# Minibinder variants against ribosomal protein eS24

An arginine on a loop stands out at this site on eS24, a small ribosomal subunit protein from Methanocaldococcus jannaschii. The site also takes in a patch of leucine and valine side chains and a sheet rich in charged residues. The binder is a 65-residue minibinder that meets it with two helices. All structures and binding outcomes here are computed predictions, not measurements.

Target sequence: MEIKILSERYNPLLKRKEYRFIVDHDGPTPTFKDVKLKLAAILNANKDLLIVEKIVEEAGMQRARGYAKLYDNEEMLKLVEREHILRKNKIEEETAAEEGE

Starting binder: MSEAEDEAMIRYLLARLERLKELRAKNAGDSKLTRFYSREIDMTQKMINESAERAFDTEEAEAAQ

In silico complex, binder last:
């Protein structure tokens, strides 16, 4: 699996970098977890601050398009990210406390 | 719709979002109010992220022309 960053911009109001990227893959369709871990490594970023919002497969090309956000801090991430997006990005099961204990 | 207009929308929605979170915290003992504010928070978050993505897509499309 190879990831290529197509576009990057910084959003100072939301204190995050925003990315458009592609994923070229020879095997099965990559998961949010696979993409998130590889993208964090490419960006040398803390995976807990990285949110992959969408991965859209291109038919017949073994290629997917993606949109991701890398926050400066957890505070803004927890403020603006929707709960269902956070759930899609959950890759650690150790002490991920559910909201609403 | 310009970047400046999307920026103003995001500033307004961020202020609204902070107020909604305060209201939810103040009413943490009331499950109906907490659920109501949680839905309002989700809607506000949706609008913020959609505005930001539109601005990004517009800039990307204009750069490609």
């Amino acid at each position: 699996m190879e990831i290529k960053i197509l576009s990057e911009r910084y959003n100072p109001l939301l204190k995050r970098k925003e990315y458009r990227f592609i994923v070229d893959h020879d095997g099965p369709t990559p998961t949010f977890k696979d993409v998130k871990l590889k993208l964090a490594a490419i960006l040398n970023a803390n995976k807990d601050l990285l949110i992959v919002e969408k991965i859209v497969e291109e038919a017949g090309m073994q290629r997917a398009r993606g949109y991701a956000k890398l926050y400066d801090n957890e505070e803004m991430l927890k403020l603006v990210e929707r709960e269902h997006i956070l759930r899609k990005n959950k890759i650690e099961e150790e002490t991920a406390a559910e909201e609403g204990e | 719709m310009s970047e400046a207009e999307d920026e103003a929308m995001i500033r307004y929605l961020l202020a609204r979002l902070e107020r909604l979170k305060e209201l939810r915290a103040k009413n943490a003992g009331d499950s109906k109010l907490t659920r109501f504010y949680s839905r309002e928070i989700d809607m506000t978050q949706k609008m913020i992220n959609e505005s930001a993505e539109r601005a990004f897509d517009t800039e990307e499309a204009e750069a490609a022309q």

Each variant is made from, and compared with, the current lead, which at first is the starting binder. Target residues are labelled as such, and all others belong to the binder.

(1) Isoleucine in place of Glu18, in the first helix, ranks slightly better and becomes the current lead. The glutamate only grazes target Leu79, whereas isoleucine rests against it. A nonpolar side chain probably suits that leucine better than a charged one.

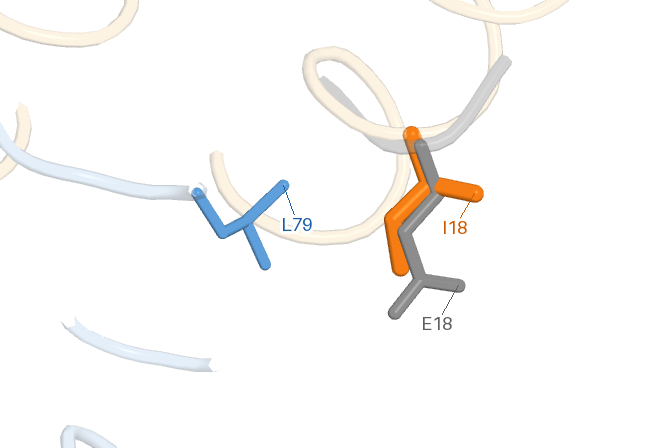
Isoleucine in place of Glu18 beside target Leu79, with the old side chain gray, the new one orange and the target blue. The close-ups each come from a single predicted structure, whose polar contacts are dashed; a bond that most other predictions lack is treated as absent in the text.

(2) Valine in place of Leu17, with asparagine in place of both Ile48 and Glu53, ranks worse and is dropped. Val17 no longer reaches target Val80, and Asn48 hardly meets target Leu14. Asn53 trades salt bridges to target Arg20 and Lys54 for hydrogen bonds to target Glu53 and Tyr67. Thinner nonpolar contact and lost charge pairing may both contribute.

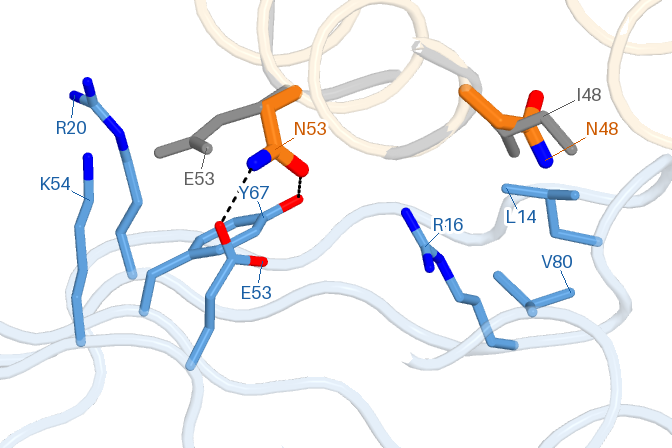
Asparagine in place of Glu53 and Ile48, with target Leu14, Arg20, Glu53, Lys54 and Tyr67.

(3) With glutamate in place of Lys46, asparagine in place of Phe56 and tyrosine in place of Ala64, the variant is expected to be a far weaker binder, so the lead stands. Phe56, in the second helix, lies across the sheet over target Ser7 to Arg9, Glu18 to Arg20 and Tyr67. Asn56 offers only a backbone hydrogen bond to target Arg20. Losing the ring likely outweighs the new salt bridge from Glu46 to target Arg82.

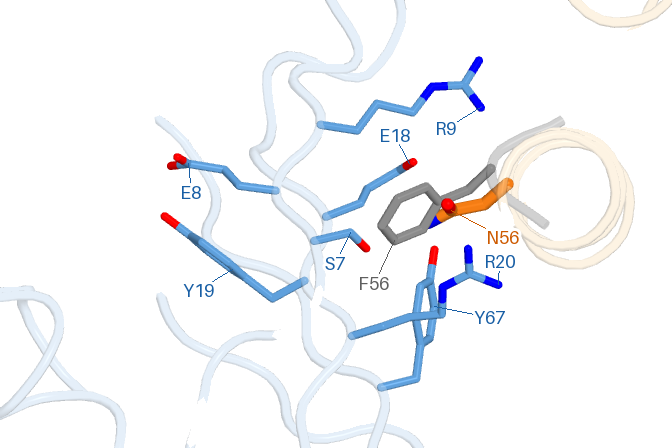
Asparagine in place of Phe56, with target Ser7, Arg9, Glu18, Arg20 and Tyr67.

(4) Tyrosine in place of Arg11, methionine in place of Gln45 and asparagine in place of Ala63 leave the ranking about level and are not kept. Met45 gives up hydrogen bonds to the backbone of target Leu79 and Glu81 but stays against target Val80 and Arg82, suggesting those bonds are dispensable. Tyr11 preserves the contact with target Leu13, and Asn63 is off the interface.

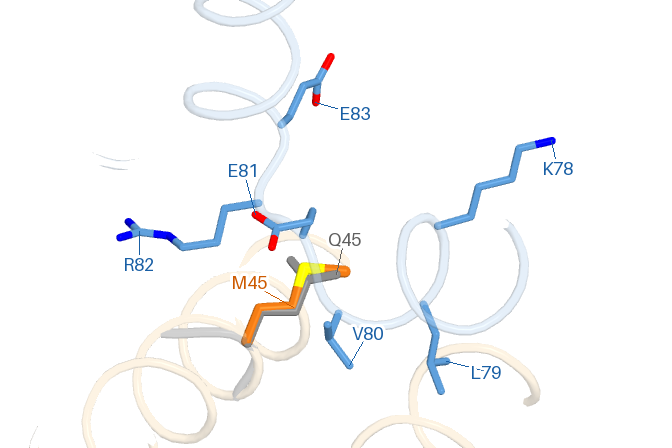
Methionine in place of Gln45, beside target Lys78 to Glu83.

(5) Phenylalanine in place of Gln45, histidine in place of Ala52 and valine in place of Ala63 rank far worse and are discarded. The variant cannot be placed reliably on the target, so its contacts offer no explanation. In the lead, Gln45 adjoins target Arg82 and the Ala52 backbone hydrogen-bonds to target Arg9, so a ring at either position might crowd the interface.

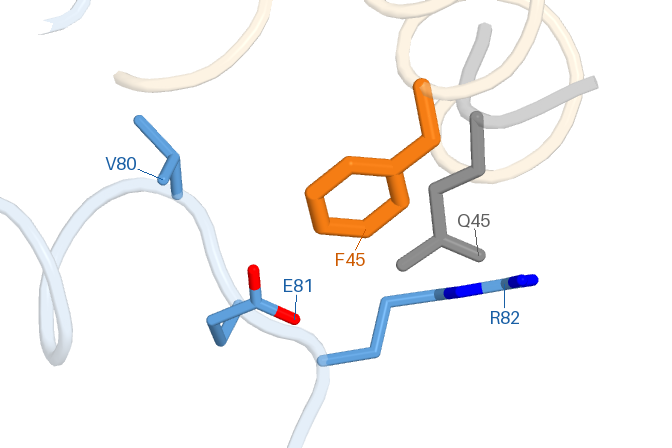
Phenylalanine in place of Gln45 near target Val80, Glu81 and Arg82, with the old binder laid onto the new pose.

(6) Together, tryptophan in place of Lys46, aspartate in place of Asn49 and serine in place of Phe56 are expected to hurt, and the lead is unchanged. Of the broad sheet contact, Ser56 retains only target Arg9. Asp49 forms salt bridges with target Arg16 and Lys69, but loses the hydrogen bond to the target Val80 backbone and sits near the like-charged target Glu53. Either change could be costly, while Trp46 still leans on target Arg82.

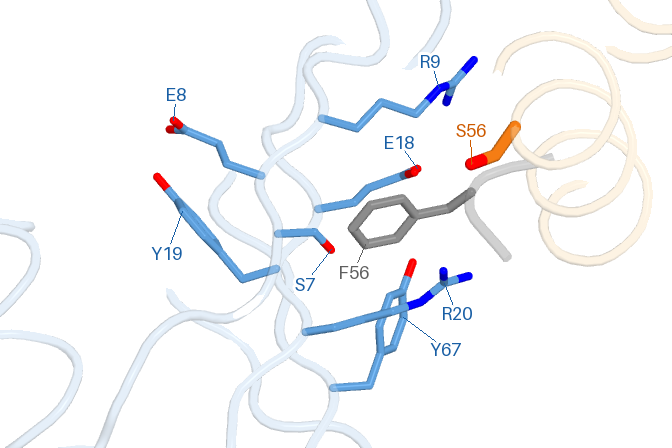
Serine in place of Phe56, with target Ser7, Arg9, Glu18, Arg20 and Tyr67.

(7) Glutamine in place of Asn49 ranks about the same and is not adopted. It makes the same hydrogen bonds to target Arg16, Lys69 and the Val80 backbone. This spot on the second helix appears to accept extra length when the amide is preserved.

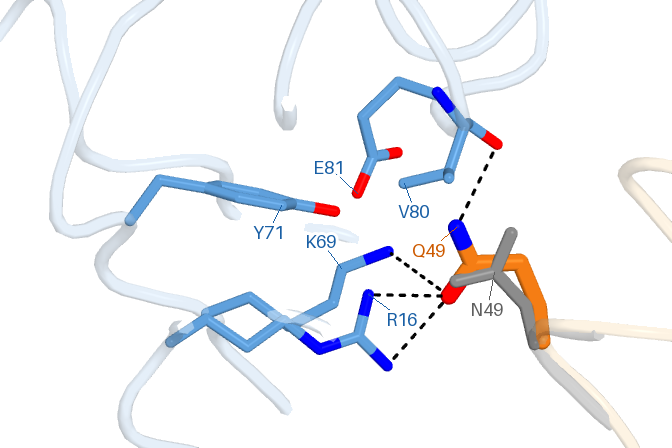
Glutamine in place of Asn49, with target Arg16, Lys69 and Val80.

(8) Arginine in place of Lys32, with serine in place of both Gln45 and Ala55, makes little predicted difference, and the lead stays. Ser55 gains a hydrogen bond to target Arg9, Ser45 keeps only its contact with target Arg82, and Arg32 has no steady partner. The effects may be small or may cancel.

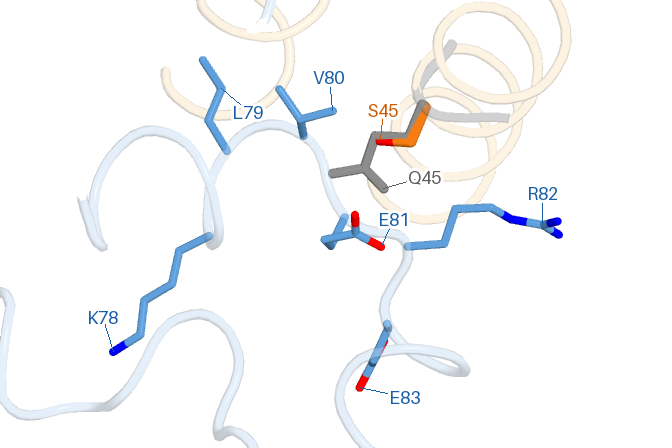
Serine in place of Gln45, beside target Lys78 to Glu83.

(9) Isoleucine in place of Asn49 is expected to give a far weaker binder and is rejected. Isoleucine touches target Arg82, but its side chain cannot hydrogen-bond to target Arg16, Lys69 or the Val80 backbone. As a lone substitution, it is good evidence that this position needs to satisfy those polar groups.

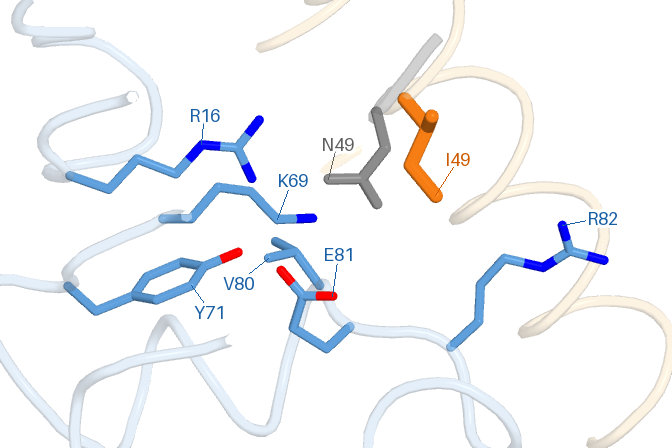
Isoleucine in place of Asn49, with target Arg16, Lys69, Val80 and Arg82.

(10) A variant with tyrosine in place of Ala52, tryptophan in place of Phe56 and glutamine in place of Glu60 ranks far worse and is set aside. Tyr52 meets target Asn11 and Leu14 but loses the backbone hydrogen bond to target Arg9. Trp56 covers most of the old footprint, and Gln60 forfeits a salt bridge to target Arg20. Contacts also vanish at Ile10 and Leu17, hinting that the added bulk shifts the binder.

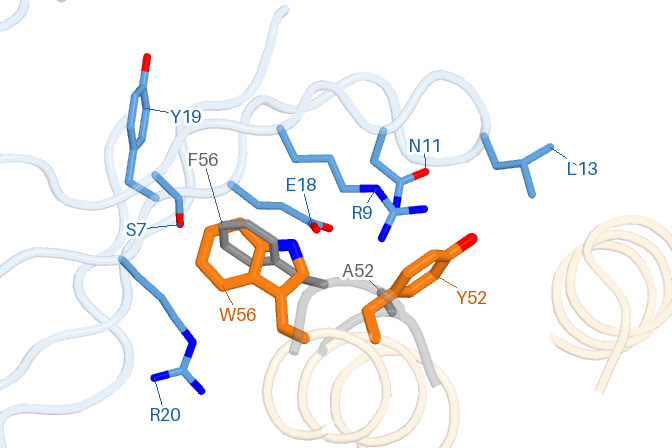
Tryptophan in place of Phe56 and tyrosine in place of Ala52, with target Arg9, Asn11, Glu18 and Arg20.

(11) Asparagine in place of Ile10, tryptophan in place of Leu14 and isoleucine in place of Leu17 are expected to hurt greatly, and none is kept. Trp14 reaches further, to target Leu13 and Met76, but Asn10 loses target Leu14 and Ile17 loses target Val80. The original aliphatic face of the first helix probably fits this nonpolar patch more closely.

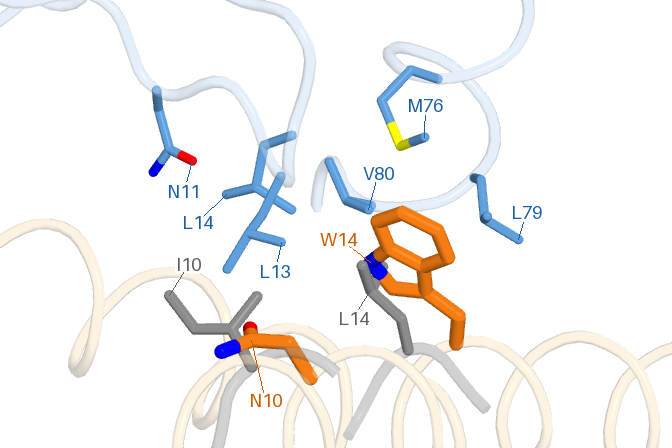
Tryptophan in place of Leu14 and asparagine in place of Ile10, with target Leu13, Leu14 and Met76.

(12) Phenylalanine in place of Asp42, aspartate in place of Gln45 and glutamate in place of Ala63 rank far worse, leaving the lead as it is. The salt bridge from position 42 to target Arg82 disappears, and neither Phe42 nor Glu63 finds a steady partner. Asp45 still touches that arginine but loses the hydrogen bonds to the target backbone, whose carbonyl oxygens may disfavor a nearby negative charge.

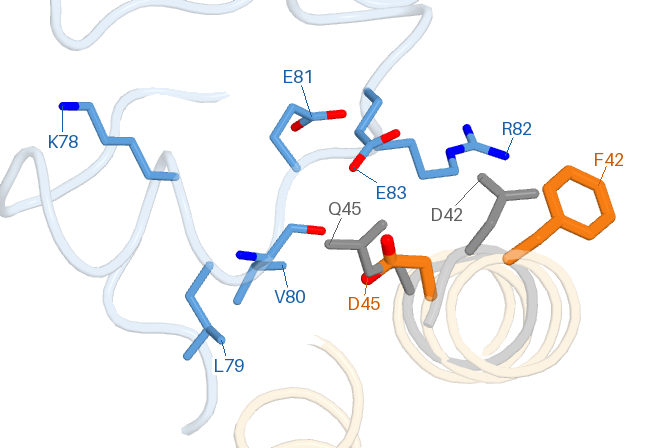
Aspartate in place of Gln45 and phenylalanine in place of Asp42, beside target Lys78 to Glu83.

(13) With serine in place of Gln45, histidine in place of Asn49 and glutamate in place of Ala52, a weaker binder is expected, and the lead holds. His49 bonds to target Arg16 and the Val80 backbone but misses target Lys69. Glu52 adds a salt bridge to target Arg9 and a hydrogen bond to target Asn11, while Ile10 and Arg11 lose contacts. The new polar links apparently do not repay the disturbed fit.

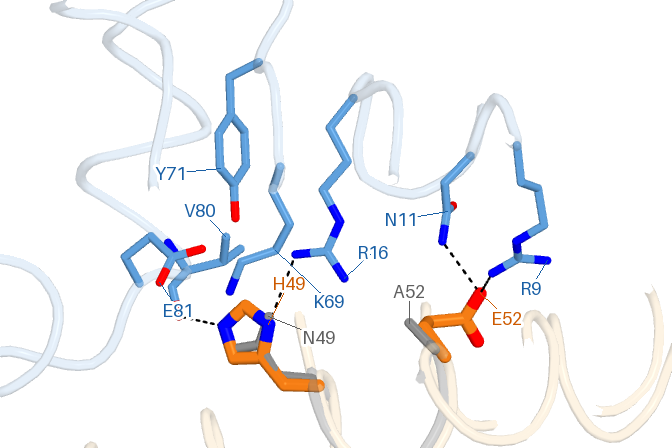
Histidine in place of Asn49 and glutamate in place of Ala52, with target Arg9, Asn11, Arg16 and Lys69.

(14) Glutamine in place of both Glu59 and Glu60, with histidine in place of Ala63, ranks about level and is not carried forward. Salt bridges to target Arg9 and Arg20 go, as does the Ala52 backbone hydrogen bond, so these links seem to contribute little. His63 stays clear of the target.

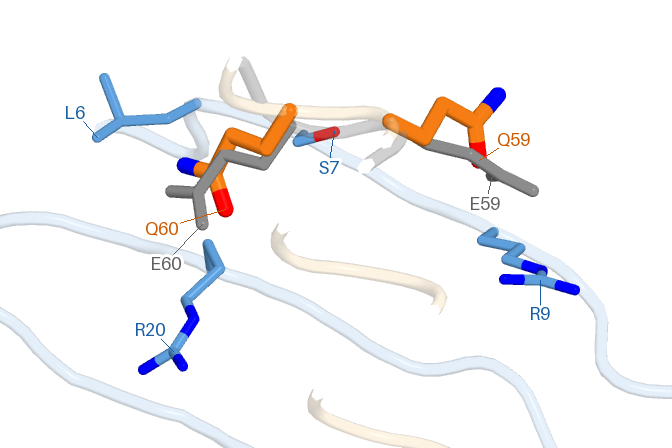
Glutamine in place of Glu60 and Glu59, with target Ser7, Arg9 and Arg20.

(15) Alanine in place of Arg11, serine in place of Ala55 and isoleucine in place of Glu60 are expected to help, and all enter the current lead. Ser55 hydrogen-bonds to target Arg9, which alanine only brushes. Ile60 stays against target Ser7 while leaving target Arg20, and Ala11 lets go of target Leu13. No substitution can take sole credit, and Ser55 also appears in variant 8 without a net gain.

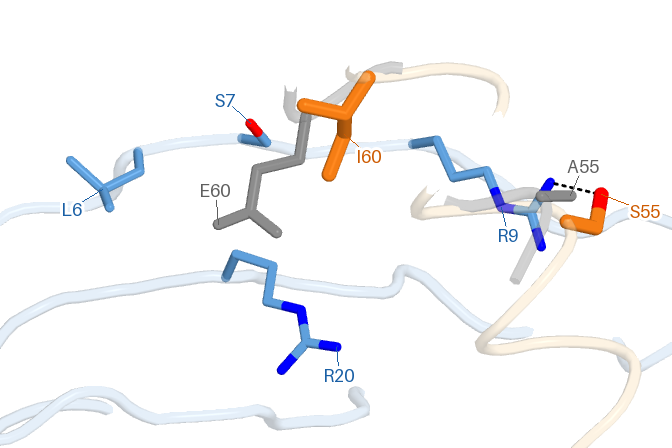
Isoleucine in place of Glu60 and serine in place of Ala55, with target Ser7, Arg9 and Arg20.

(16) Phenylalanine in place of Lys21, tyrosine in place of Asp42 and tryptophan in place of Asn49 rank far worse and are dropped. Phe21 loses the hydrogen bond to the target Lys78 backbone, and Tyr42 touches target Arg82 without pairing with its charge. Trp49 bonds to target Glu53 instead of target Arg16, Lys69 and Val80. Given variant 9, that exchange is a likely contributor.

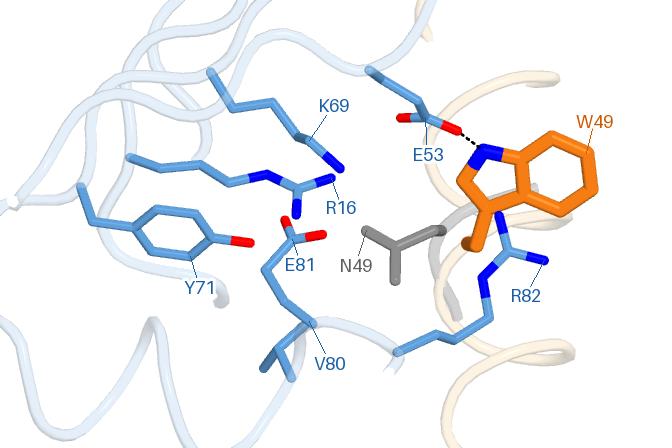
Tryptophan in place of Asn49, with target Arg16, Glu53, Lys69, Val80 and Arg82.

(17) Glutamate in place of Asp42, alanine in place of Gln45 and glutamine in place of Asn49 are expected to be roughly neutral, so the lead remains. Glu42 keeps the salt bridge to target Arg82, and Gln49 keeps the amide's hydrogen bonds. Ala45 scarcely reaches the target, again suggesting that Gln45 is not essential.

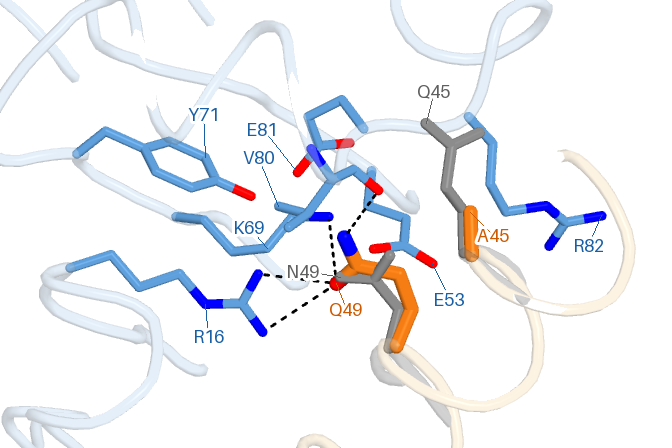
Glutamine in place of Asn49 and alanine in place of Gln45, with target Arg16, Lys69, Val80 and Arg82.

(18) With aspartate in place of Glu7, proline in place of Ala15 and methionine in place of Glu59, the variant is expected to be a slightly stronger binder and becomes the current lead. Met59 lies against target Arg9 where glutamate forms a salt bridge, and Asp7 still meets target Leu13. Pro15 has no steady target contact, and proline usually strains a helix. The contacts do not clearly explain the small gain.

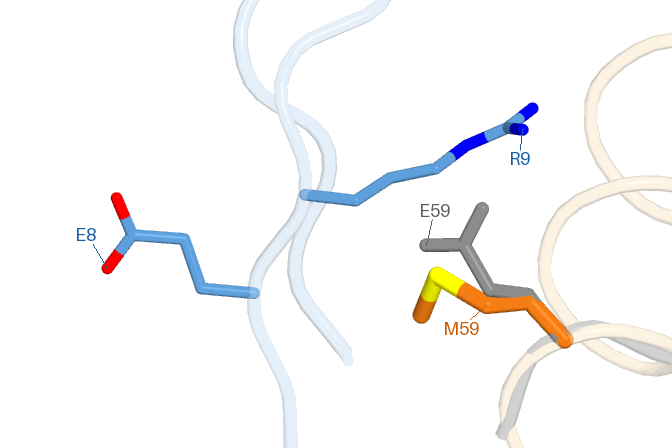
Methionine in place of Glu59, with target Glu8 and Arg9.

(19) Arginine in place of Lys32 ranks about the same and is not kept. Neither side chain steadily contacts the target. Elsewhere, Lys21 and Arg24 gain salt bridges to target Glu93 and Asn49 loses its bond to target Lys69, with no evident net effect.

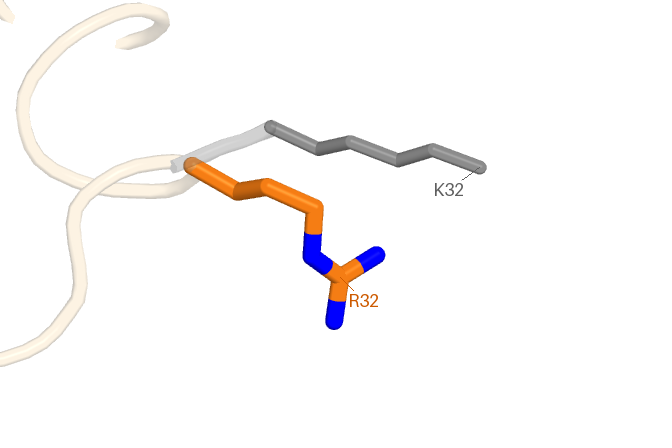
Arginine in place of Lys32, with no target residue close enough to be drawn.

The best design overall is variant 18, which ranks far better than the start and has a confidently predicted interface. Its substitutions are Asp7, Ala11, Pro15, Ile18, Ser55, Met59 and Ile60.

Final binder: MSEAEDDAMIAYLLPRLIRLKELRAKNAGDSKLTRFYSREIDMTQKMINESAERSFDTMIAEAAQ

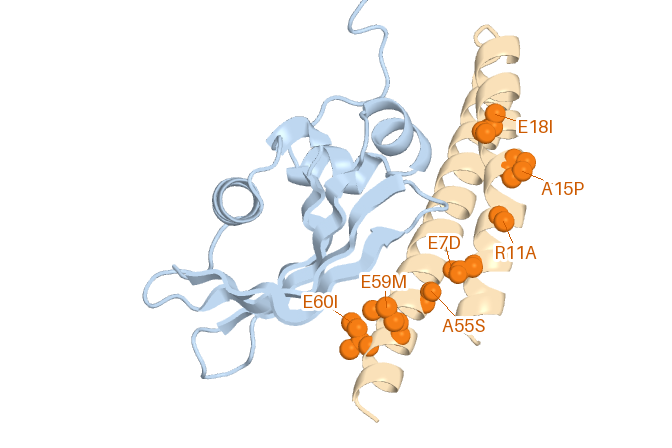
The whole final complex, with the target pale blue, the binder pale orange and the side chains that differ from the start as orange spheres.

Against this target, the predictions most clearly favor an amide at position 49, either asparagine or glutamine, to bond with target Arg16, Lys69 and the Val80 backbone. They also favor aliphatic side chains at 10, 14, 17, 18 and 48 against target Leu13, Leu14, Leu79 and Val80, phenylalanine at 56 across the sheet, an acid at 42 for target Arg82, and alanine at 52. Apart from those at 18 and 49, these preferences rest on combined substitutions.

Positions 59 and 60 need no charge, and 45 accepts glutamine, methionine, serine or alanine. The predictions disfavor isoleucine at 49 and, less certainly because other substitutions accompany them, rings or aspartate at 45 or 49, aromatics at 42, larger residues at 52, and either small polar residues or tryptophan at 56.